# Fitting an antibody to an XRE family regulator

An arginine on one of the target's helices offers an antibody both a positive charge to pair with and a long side chain to lean against. The target is a bacterial XRE family transcriptional regulator, and the binder is an antibody Fv. All structures here are computed models, and the binding outcomes are predicted from them rather than measured.

Target: MHLQSGETLRALMKQRGFSMARMGRYAGVSQSFIHRLCTGEKRSCKPRTAEHIAEALDVPVSLLFVLKESPTRGRNVHGSSTRKGSAA

Starting design and first lead: VH: QVQLQESGPGLVKPSETLSLTCTVSGGSISKYNWNWIRQPPGKGLEWIGYIFASEDLDYNPSLKSRVSISTDTSKNQFSLKLSSVTAADTAVYYCVRAGELPVGDDDDDSVDALDIWGQGTMVTVSS VL: DIQLTQSPSFLSASVGDRVTITCRASQGVKNLLAWYQQKPGKAPNLLIYAASRLHSGVPSRFSGSGSGTEFTLTISSLQPEDFATYYCQQDRYDPITFGQGTKLEIK

This is the structural model for those sequences.
């Protein structure tokens, strides 16, 4: 799943009284991982991680995260086909 | 190799402020979270609080009104102040790193763990 | 606060014995439980994190298991250097809490 805004995540955490370490403990990930999400250095996480973060903040998952569904989001798509083989 | 060393007065008078400093070598204090943990003589371990850089911190609710943890990145140090001490605050004080340890291959397949401890410093509160 | 209760509080054993120490949490802590070894006059050392993950440099005779409220630390064949006090620690809820310890002595 993809995080829409690290700034929104950090703001909600502050509003709800969650430190980054406390959020990491709740979601079962490191505090450093939470920090990378908040700064935008990391923009994705596992669906289970996203669900736990949203649960901790008492918001719908869709407020913070979107599904990784578009093929264009996976620039490393196998069979790339982009093109039929001669591209470059 | 990362090493942590506590320093500060070993004797503090009641009602005064206990002040300790942890010097980190072999790594940057700007990463990981940095904890203070204490152990009264012959007893178990009590978590005091942590700081991550100068941005993110939390304290044990039982001590929150008396505790302050801060960093000095220019000296690669973090510090503990505990005000209004009593004999109940007599303990060995440890500075401790919570490192990021893997449980799988992905970034969110890691957790924090208290992986590097200082040697500890005994602080006695006595008149 | 989460109470961690270790059993036994004291254990006497011989070199070569298999030793099991249990840790029971007052609430479920998922797999966010760690084990530490502390020798007299020394700081604790991390043995096991995430209930069952062996920390780097820890001998393979140490193992951890459990989830939720009940956890075990096992030493498969006790060595002379394993006589120490052992602590469990939960990292699921604030504040971080430790068990009361299990002192393992030579018989």
């Amino acid at each position: 799943m993809h995080l829409q805004s690290g700034e929104t995540l950090r703001a909600l955490m502050k509003q709800r009284g969650f430190s980054m370490a406390r959020m990491g403990r709740y979601a079962g990930v490191s505090q450093s991982f939470i920090h990378r999400l908040c700064t935008g250095e990391k923009r994705s996480c596992k669906p289970r991680t996203a669900e736990h973060i949203a649960e901790a903040l008492d918001v719908p998952v869709s407020l913070l995260f979107v599904l990784k569904e578009s093929p264009t989001r996976g620039r490393n798509v196998h069979g790339s086909s982009t093109r039929k083989g001669s591209a470059a | 190799q990362v090493q942590l060393q506590e320093s500060g007065p070993g004797l503090v008078k009641p009602s005064e402020t206990l002040s300790l400093t942890c010097t980190v070598s072999g790594g940057s204090i700007s990463k990981y979270n940095w904890n203070w943990i204490r152990q009264p003589p012959g007893k178990g371990l009590e978590w005091i609080g942590y700081i991550f850089a100068s941005e993110d911190l939390d304290y044990n609710p039982s001590l929150k009104s008396r505790v302050s943890i801060s960093t000095d990145t220019s000296k690669n140090q973090f510090s503990l102040k505990l005000s209004s001490v009593t004999a109940a605050d007599t303990a060995v004080y440890y500075c401790v790193r919570a490192g990021e340890l893997p449980v799988g291959d992905d970034d969110d397949d890691s957790v924090d763990a208290l992986d590097i401890w200082g040697q500890g410093t005994m602080v006695t509160v006595s008149s | 606060d989460i109470q961690l209760t270790q059993s036994p509080s004291f254990l006497s054993a011989s070199v070569g014995d298999r030793v099991t120490i249990t840790c029971r949490a007052s609430q479920g802590v998922k797999n966010l439980l760690a084990w530490y070894q502390q020798k007299p006059g020394k700081a604790p050392n991390l043995l096991i994190y995430a209930a069952s993950r062996l920390h780097s440099g820890v001998p393979s005779r140490f193992s951890g298991s459990g989830s939720g409220t009940e956890f075990t630390l096992t030493i498969s064949s006790l060595q002379p250097e394993d006589f120490a006090t052992y602590y469990c620690q939960q990292d699921r809820y604030d504040p971080i809490t430790f068990g009361q310890g299990t002192k393992l002595e030579i018989k």

H: and L: mark the binder's heavy and light chains, and target residues have no prefix. Numbering is sequential along each chain.

## H:D107A, H:D109T, H:S110T

In CDR-H3, H:D107 contacts F33 and salt-bridges K42, H:D109 pairs with K46, and H:S110 hydrogen-bonds to S30. Is this candidate predicted to hold the target more tightly?

Result: Seemingly not; its modelled grip loosens, and it is dropped. H:T110 preserves the S30 bonds, so removing the acidic side chains is the likelier cause.

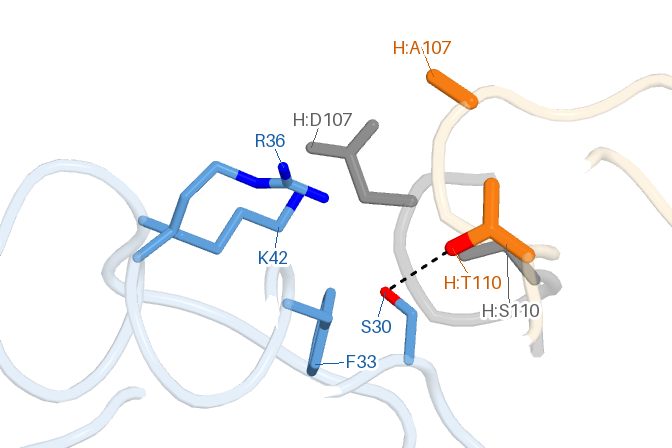
H:S110T and H:D107A near S30, F33 and K42, with old side chains gray, new ones orange and target residues blue. Each close-up shows one of several predicted models, with close polar atoms joined by dashes; the text goes by what most predictions agree on, which may be fewer bonds.

## L:D94Y

L:D94 in CDR-L3 salt-bridges R25. True or false: tyrosine here weakens predicted binding.

Result: False; it barely shifts, and the lead stands. The ring lies against A21, R22 and R25, perhaps making up for the lost charge pair.

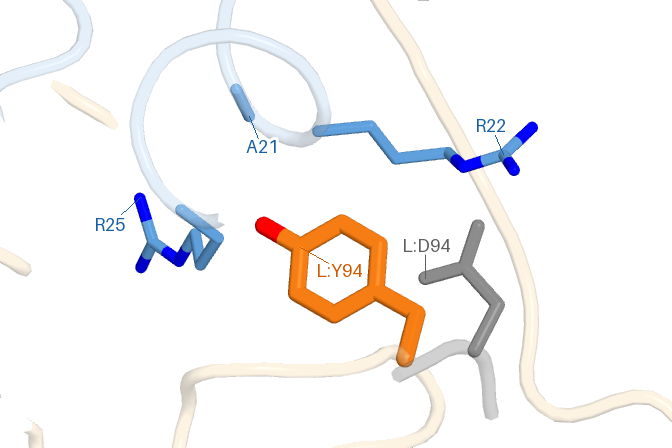
L:D94Y with A21, R22 and R25.

## H:F52L, H:V111A, L:D91V

H:F52 in CDR-H2 rests on Q31 and H35, H:V111 in CDR-H3 grazes G28 through S30, and L:D91 in CDR-L3 salt-bridges R25. What is the verdict: tighter, looser or the same?

Result: Looser, by prediction, so the lead stays. H:L52 meets M20 instead, H:A111 remains peripheral, and L:V91 hardly reaches R25. Losing the ring or the salt bridge could be responsible.

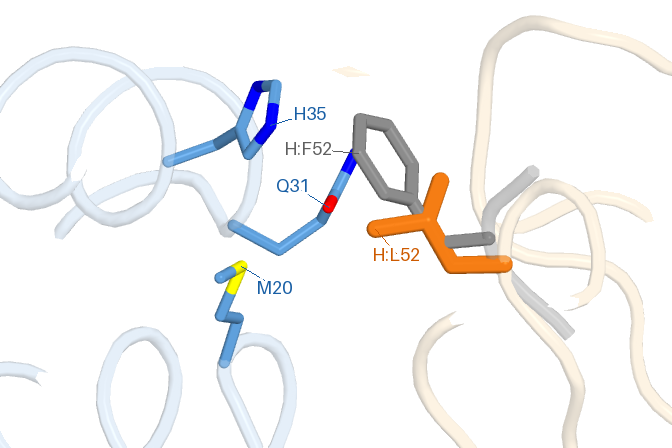
H:F52L with M20, Q31 and H35.

## H:F52Q, H:D56S, L:I96R

Near H:F52 and its Q31 and H35 contacts, H:D56 hydrogen-bonds to the backbone of M20 and A21. L:I96 in CDR-L3 skims R25. Are these mutations tolerated without loss of predicted affinity?

Result: No, it falls sharply, and they are discarded. The model finds no reliable placement, so new contacts cannot be read.

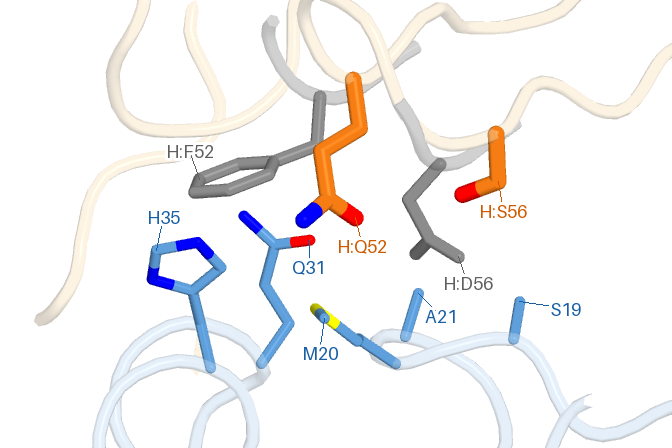
H:F52Q and H:D56S with M20, A21, Q31 and H35.

## H:D108E, H:D112N, L:D91Y

In CDR-H3, H:D108 nestles against F33 and C45 while bonding to T49 and the K46 backbone, and H:D112 contacts S30 and Q31. L:D91 pairs with R25. Keep or toss?

Result: Toss; predicted binding worsens. H:E108 retains its contacts, but H:N112 no longer packs against Q31 and L:Y91 scarcely meets R25. Removing negative charge beside a basic surface may be the cost.

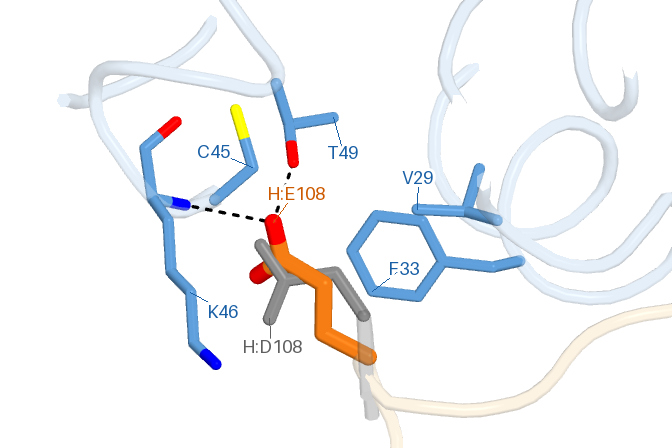
H:D108E with F33, C45, K46 and T49.

## H:S110R

H:S110 bonds to S30 through both backbone and side chain. Is arginine better, worse or the same for binding, compared with the current lead?

Result: About the same in the prediction, so serine stays. The backbone bond survives, suggesting that the hydroxyl is dispensable.

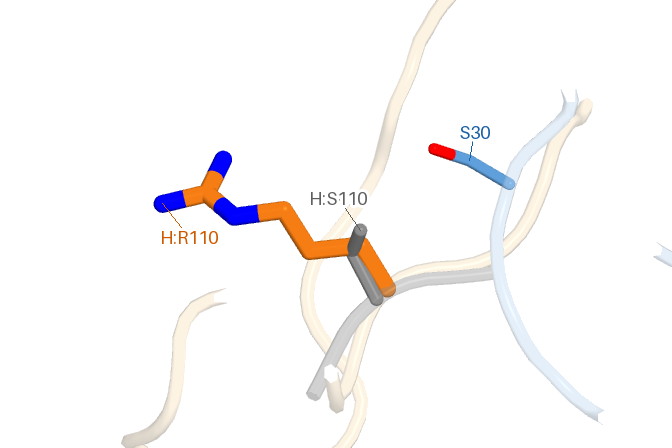
H:S110R beside S30.

## H:F52M, H:D107N, H:D108R, L:D94N

H:F52 touches Q31 and H35, while the aspartates engage K42, K46 and R25, respectively. Does this candidate hold on more tightly?

Result: Seemingly not; its predicted grip loosens greatly, and it is rejected. No dependable complex emerges. Removing acids and adding an arginine plausibly spoils the match with this positive site.

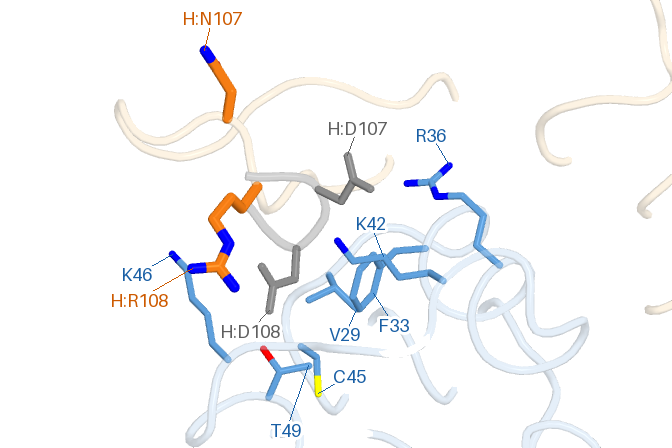
H:D108R and H:D107N laid onto the earlier pose, near F33, K42 and K46.

## H:Y50D, H:D112F, L:R92K

H:Y50 in CDR-H2 bonds to S19 and touches A21, H:D112 bonds to the Q31 backbone, and L:R92 in CDR-L3 leans on Y26. True or false: these mutations weaken predicted binding.

Result: True, and the lead is unchanged. H:D50 pairs with R25 instead, H:F112 reaches R25 but loses the Q31 bond, and L:K92 only brushes Y26. The new contacts apparently fail to repay those surrendered, including the salt bridge from H:E100 to R36.

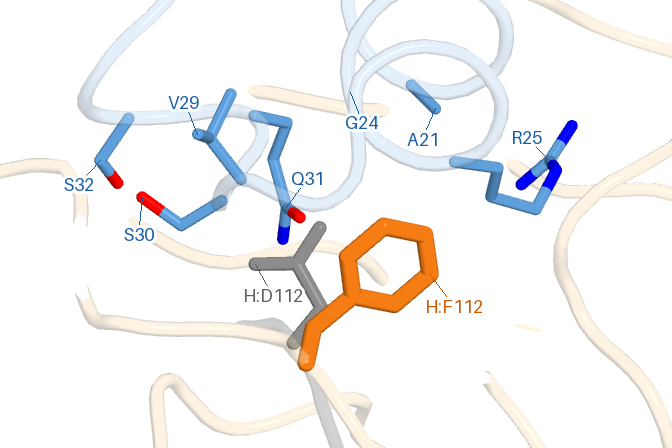
H:D112F with R25, S30 and Q31.

## H:F52Q

The H:F52 ring spans Q31 and H35. What is the verdict on glutamine alone: tighter, looser or the same?

Result: Looser in the model, so phenylalanine stays. Glutamine touches Q31 but misses H35, suggesting that the ring's broad face matters.

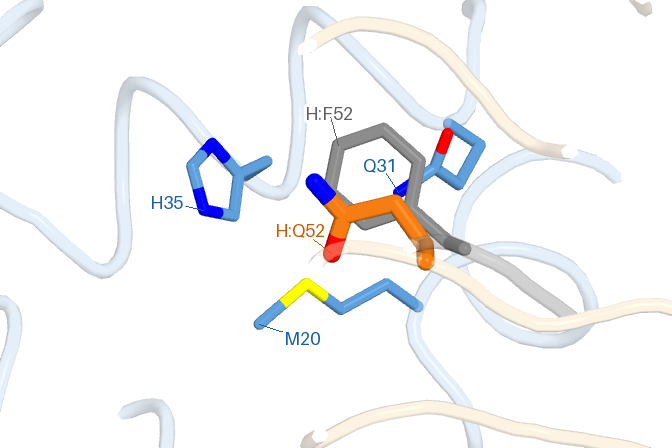
H:F52Q with M20, Q31 and H35.

## L:R92S

L:R92 lies against Y26. Is serine tolerated without loss of affinity?

Result: Yes, predicted affinity is about unchanged, though the mutation is not adopted. Serine merely grazes R25, while L:K30 gains a bond to the Y26 backbone that may compensate.

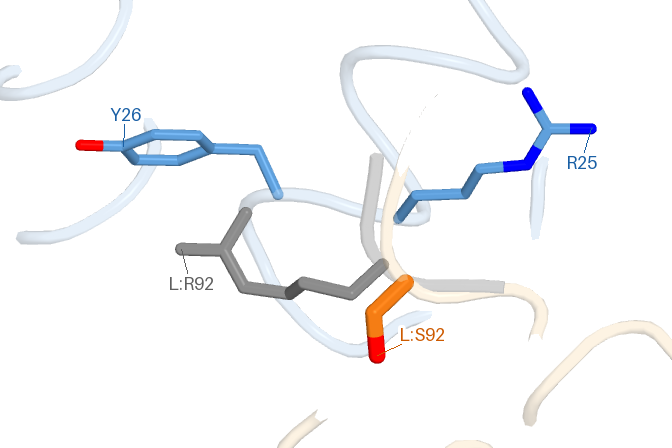
L:R92S with R25 and Y26.

## H:Y50L, H:D107N, H:D108V, H:D112Y

The original residues make polar contacts with S19, K42, T49 and Q31, respectively. Binding-wise, keep or toss?

Result: Toss; predicted binding is far worse, with no trustworthy pose. Stripping hydrogen-bonding groups and negative charge together probably contributes, but no single mutation can be blamed.

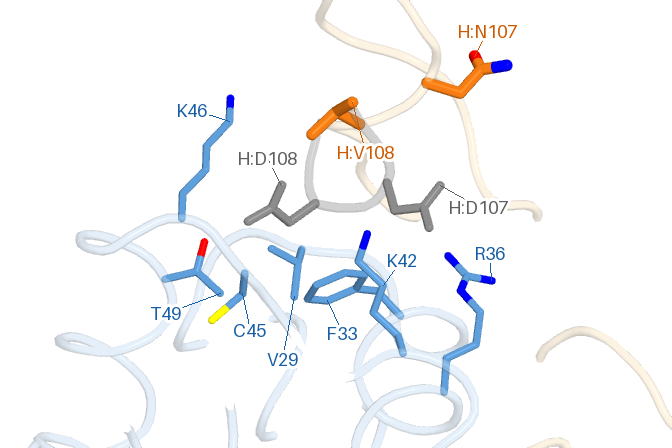
H:D108V and H:D107N laid onto the earlier pose, near F33, K42, K46 and T49.

## L:L32D

L:L32 in CDR-L1 rests against R25. Is aspartate better, worse or the same for binding?

Result: Much the same, as computed, and leucine remains. Aspartate hardly touches R25, and L:D91 loses its bridge to that residue. A nearby opposite charge does not guarantee a pairing.

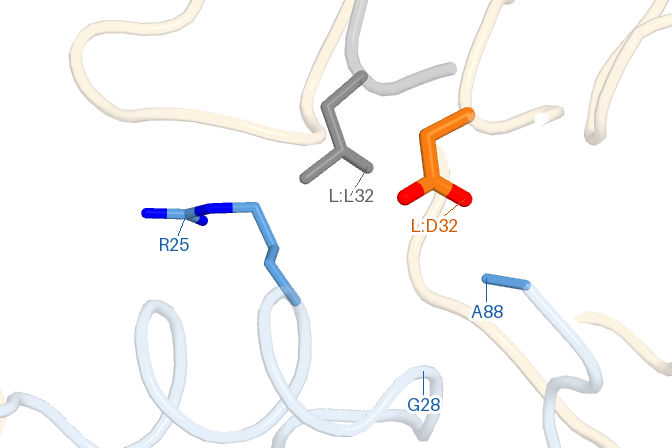
L:L32D with R25 and G28.

## L:K30W

L:K30 in CDR-L1 just brushes Y26 and H52. Does the tryptophan candidate hold the target more tightly?

Result: Seemingly yes; predicted binding improves, and it becomes the current lead. The indole covers Y26, A27, G28 and H52. This added packing likely outweighs a lost bond between H:N33 and Q31.

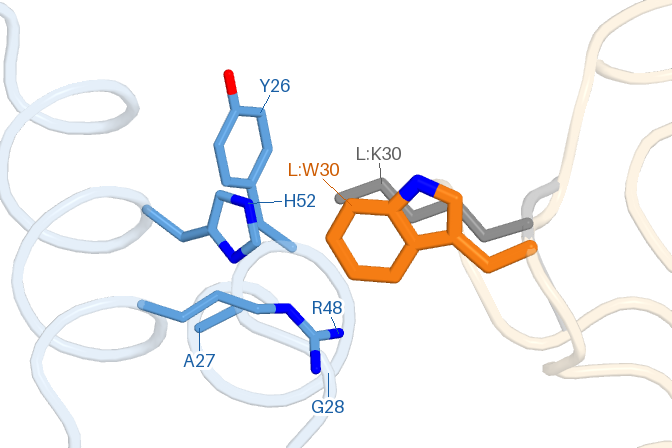
L:K30W with Y26, A27, G28 and H52.

## H:A53L, L:Y93S, L:I96L

H:A53 in CDR-H2 and L:Y93 in CDR-L3 lack steady target contacts, while L:I96 now rests on R25. True or false: these mutations make a weaker binder.

Result: False; it is predicted to be stronger, and all are carried forward. H:L53 grazes H35, L:S93 skims R25, and L:L96 keeps the R25 packing. H:N33 regains its Q31 bond, but these modest changes do not clearly explain the gain.

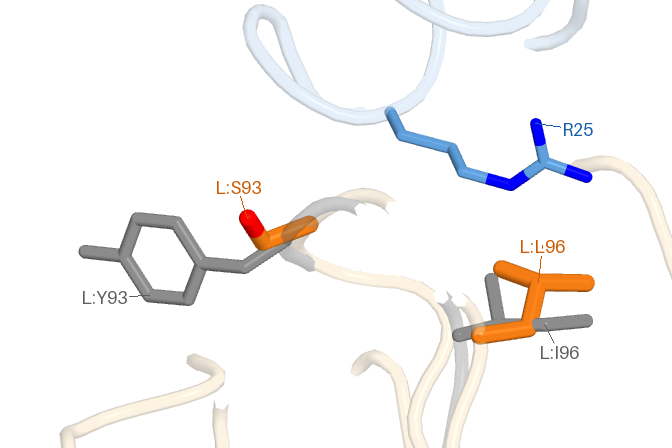
L:I96L and L:Y93S near R25, with the old binder laid onto the new pose.

## H:Y32S, H:S110Q, L:L32K, L:D94A

H:Y32 in CDR-H1 brushes Q31 and S32, H:S110 bonds to S30, and L:L32 now only skims R25 and G28. L:D94 touches R22 and salt-bridges R25. Is the verdict tighter, looser or the same?

Result: Looser by prediction, so the lead holds. H:S32 loses contact, H:Q110 keeps only the backbone bond, and L:K32 and L:A94 make glancing contacts. Unlike tyrosine earlier, alanine offers little in place of the salt bridge, which may contribute.

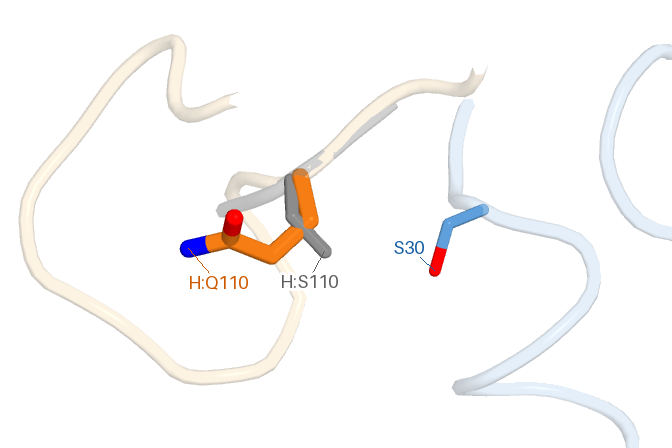
H:S110Q beside S30.

## L:R92Y

L:R92 still contacts Y26, now alongside L:W30. Is tyrosine tolerated without loss of affinity?

Result: No, predicted affinity drops steeply, and arginine stays. L:Y92 makes a backbone hydrogen bond with R25 but leaves Y26, and L:W30 loses Y26 and A27. Since serine was tolerated in an earlier lead, the bulky ring may be disturbing the tryptophan.

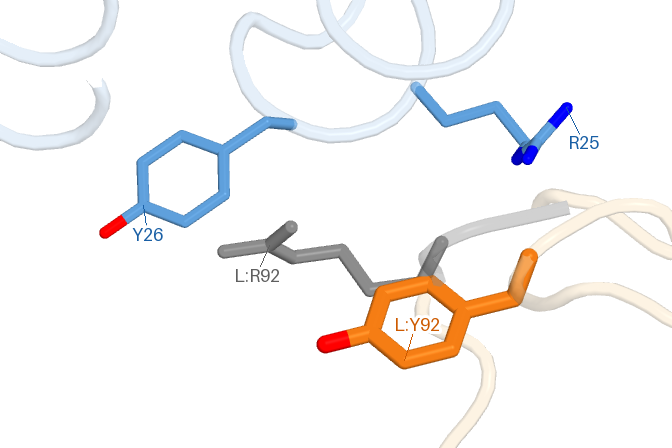
L:R92Y with R25 and Y26.

## H:L53N, H:D58M, L:L32Y

These positions touch the target only lightly: H:L53 at H35, its CDR-H2 neighbour H:D58 at S19 and R22, and L:L32 at R25 and G28. Keep or toss?

Result: Toss; computed binding worsens greatly, although H:N53 bonds to H35 and L:Y32 settles against R25. H:M58 loses contact, L:W30 leaves A27, and L:R92 leaves Y26. Disturbed light-chain packing may contribute, but hardly explains so large a drop.

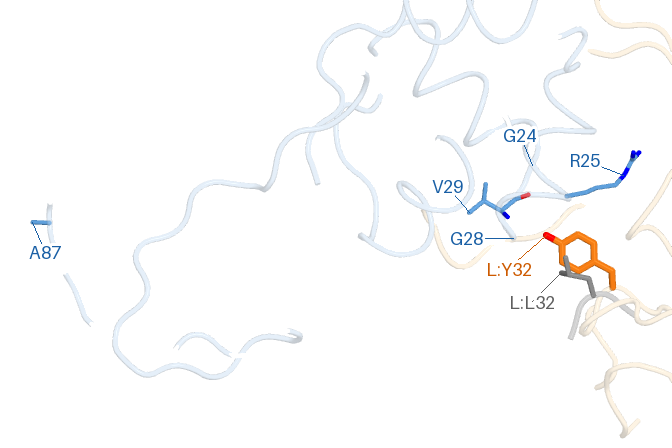
L:L32Y with R25, G28 and V29.

## H:E55D, H:P102R, H:V103T, L:D91F

H:E55 in CDR-H2 currently has no steady target contact, nor do H:P102 and H:V103 in CDR-H3. L:D91 salt-bridges R25. Is this candidate better, worse or the same as the current lead?

Result: Better in predicted binding, and it takes the lead. L:F91 lies against R25, H:D55 grazes K14, H:T103 stays clear, and H:R102 sits near the like-charged R36. Elsewhere, H:D58 gains a salt bridge to R22, and H:D107 adds contacts with R36 and K42. These gains may outweigh any repulsion, though no mutation can be credited alone.

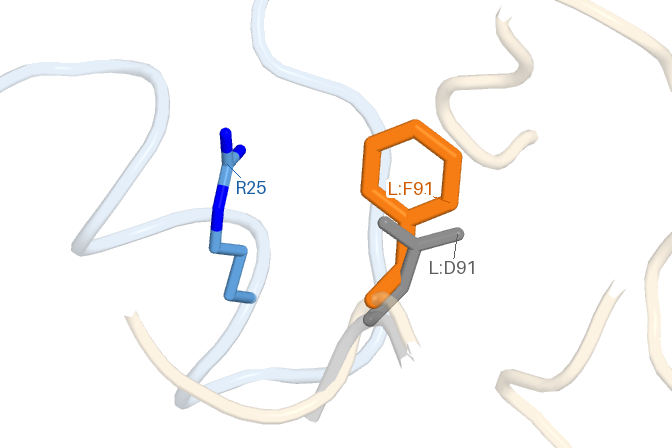
L:D91F beside R25.

## The resulting design

This last candidate is the best overall, predicted to bind far better than the start. It carries H:A53L, H:E55D, H:P102R, H:V103T, L:K30W, L:D91F, L:Y93S and L:I96L.

Final design: VH: QVQLQESGPGLVKPSETLSLTCTVSGGSISKYNWNWIRQPPGKGLEWIGYIFLSDDLDYNPSLKSRVSISTDTSKNQFSLKLSSVTAADTAVYYCVRAGELRTGDDDDDSVDALDIWGQGTMVTVSS VL: DIQLTQSPSFLSASVGDRVTITCRASQGVWNLLAWYQQKPGKAPNLLIYAASRLHSGVPSRFSGSGSGTEFTLTISSLQPEDFATYYCQQFRSDPLTFGQGTKLEIK

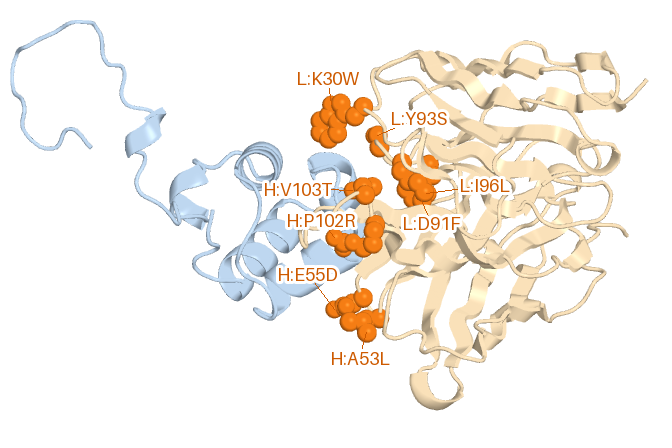
The final complex, with the target pale blue, the binder pale orange and mutated side chains as orange spheres.

## What does this target want?

The predictions favor an acidic CDR-H3, with H:E100 and H:D106 through H:D109 facing the region around R36, K42 and K46, and H:D112 reaching R25 and Q31. Heavy position 110 seems to work mainly through its backbone. In CDR-H2, H:Y50, H:D56 and H:D58 supply polar contacts from S19 to R22.

Single mutations give the clearest support for aromatic rings at H:F52, against Q31 and H35, and L:W30, across Y26 through G28 and H52. Around R25, the favored design combines charge from L:D94 with nonpolar packing from L:F91 and L:L96.

The predictions discourage removing several CDR-H3 acids together, giving up the H:F52 ring, or placing tyrosine at light position 92 alongside L:W30.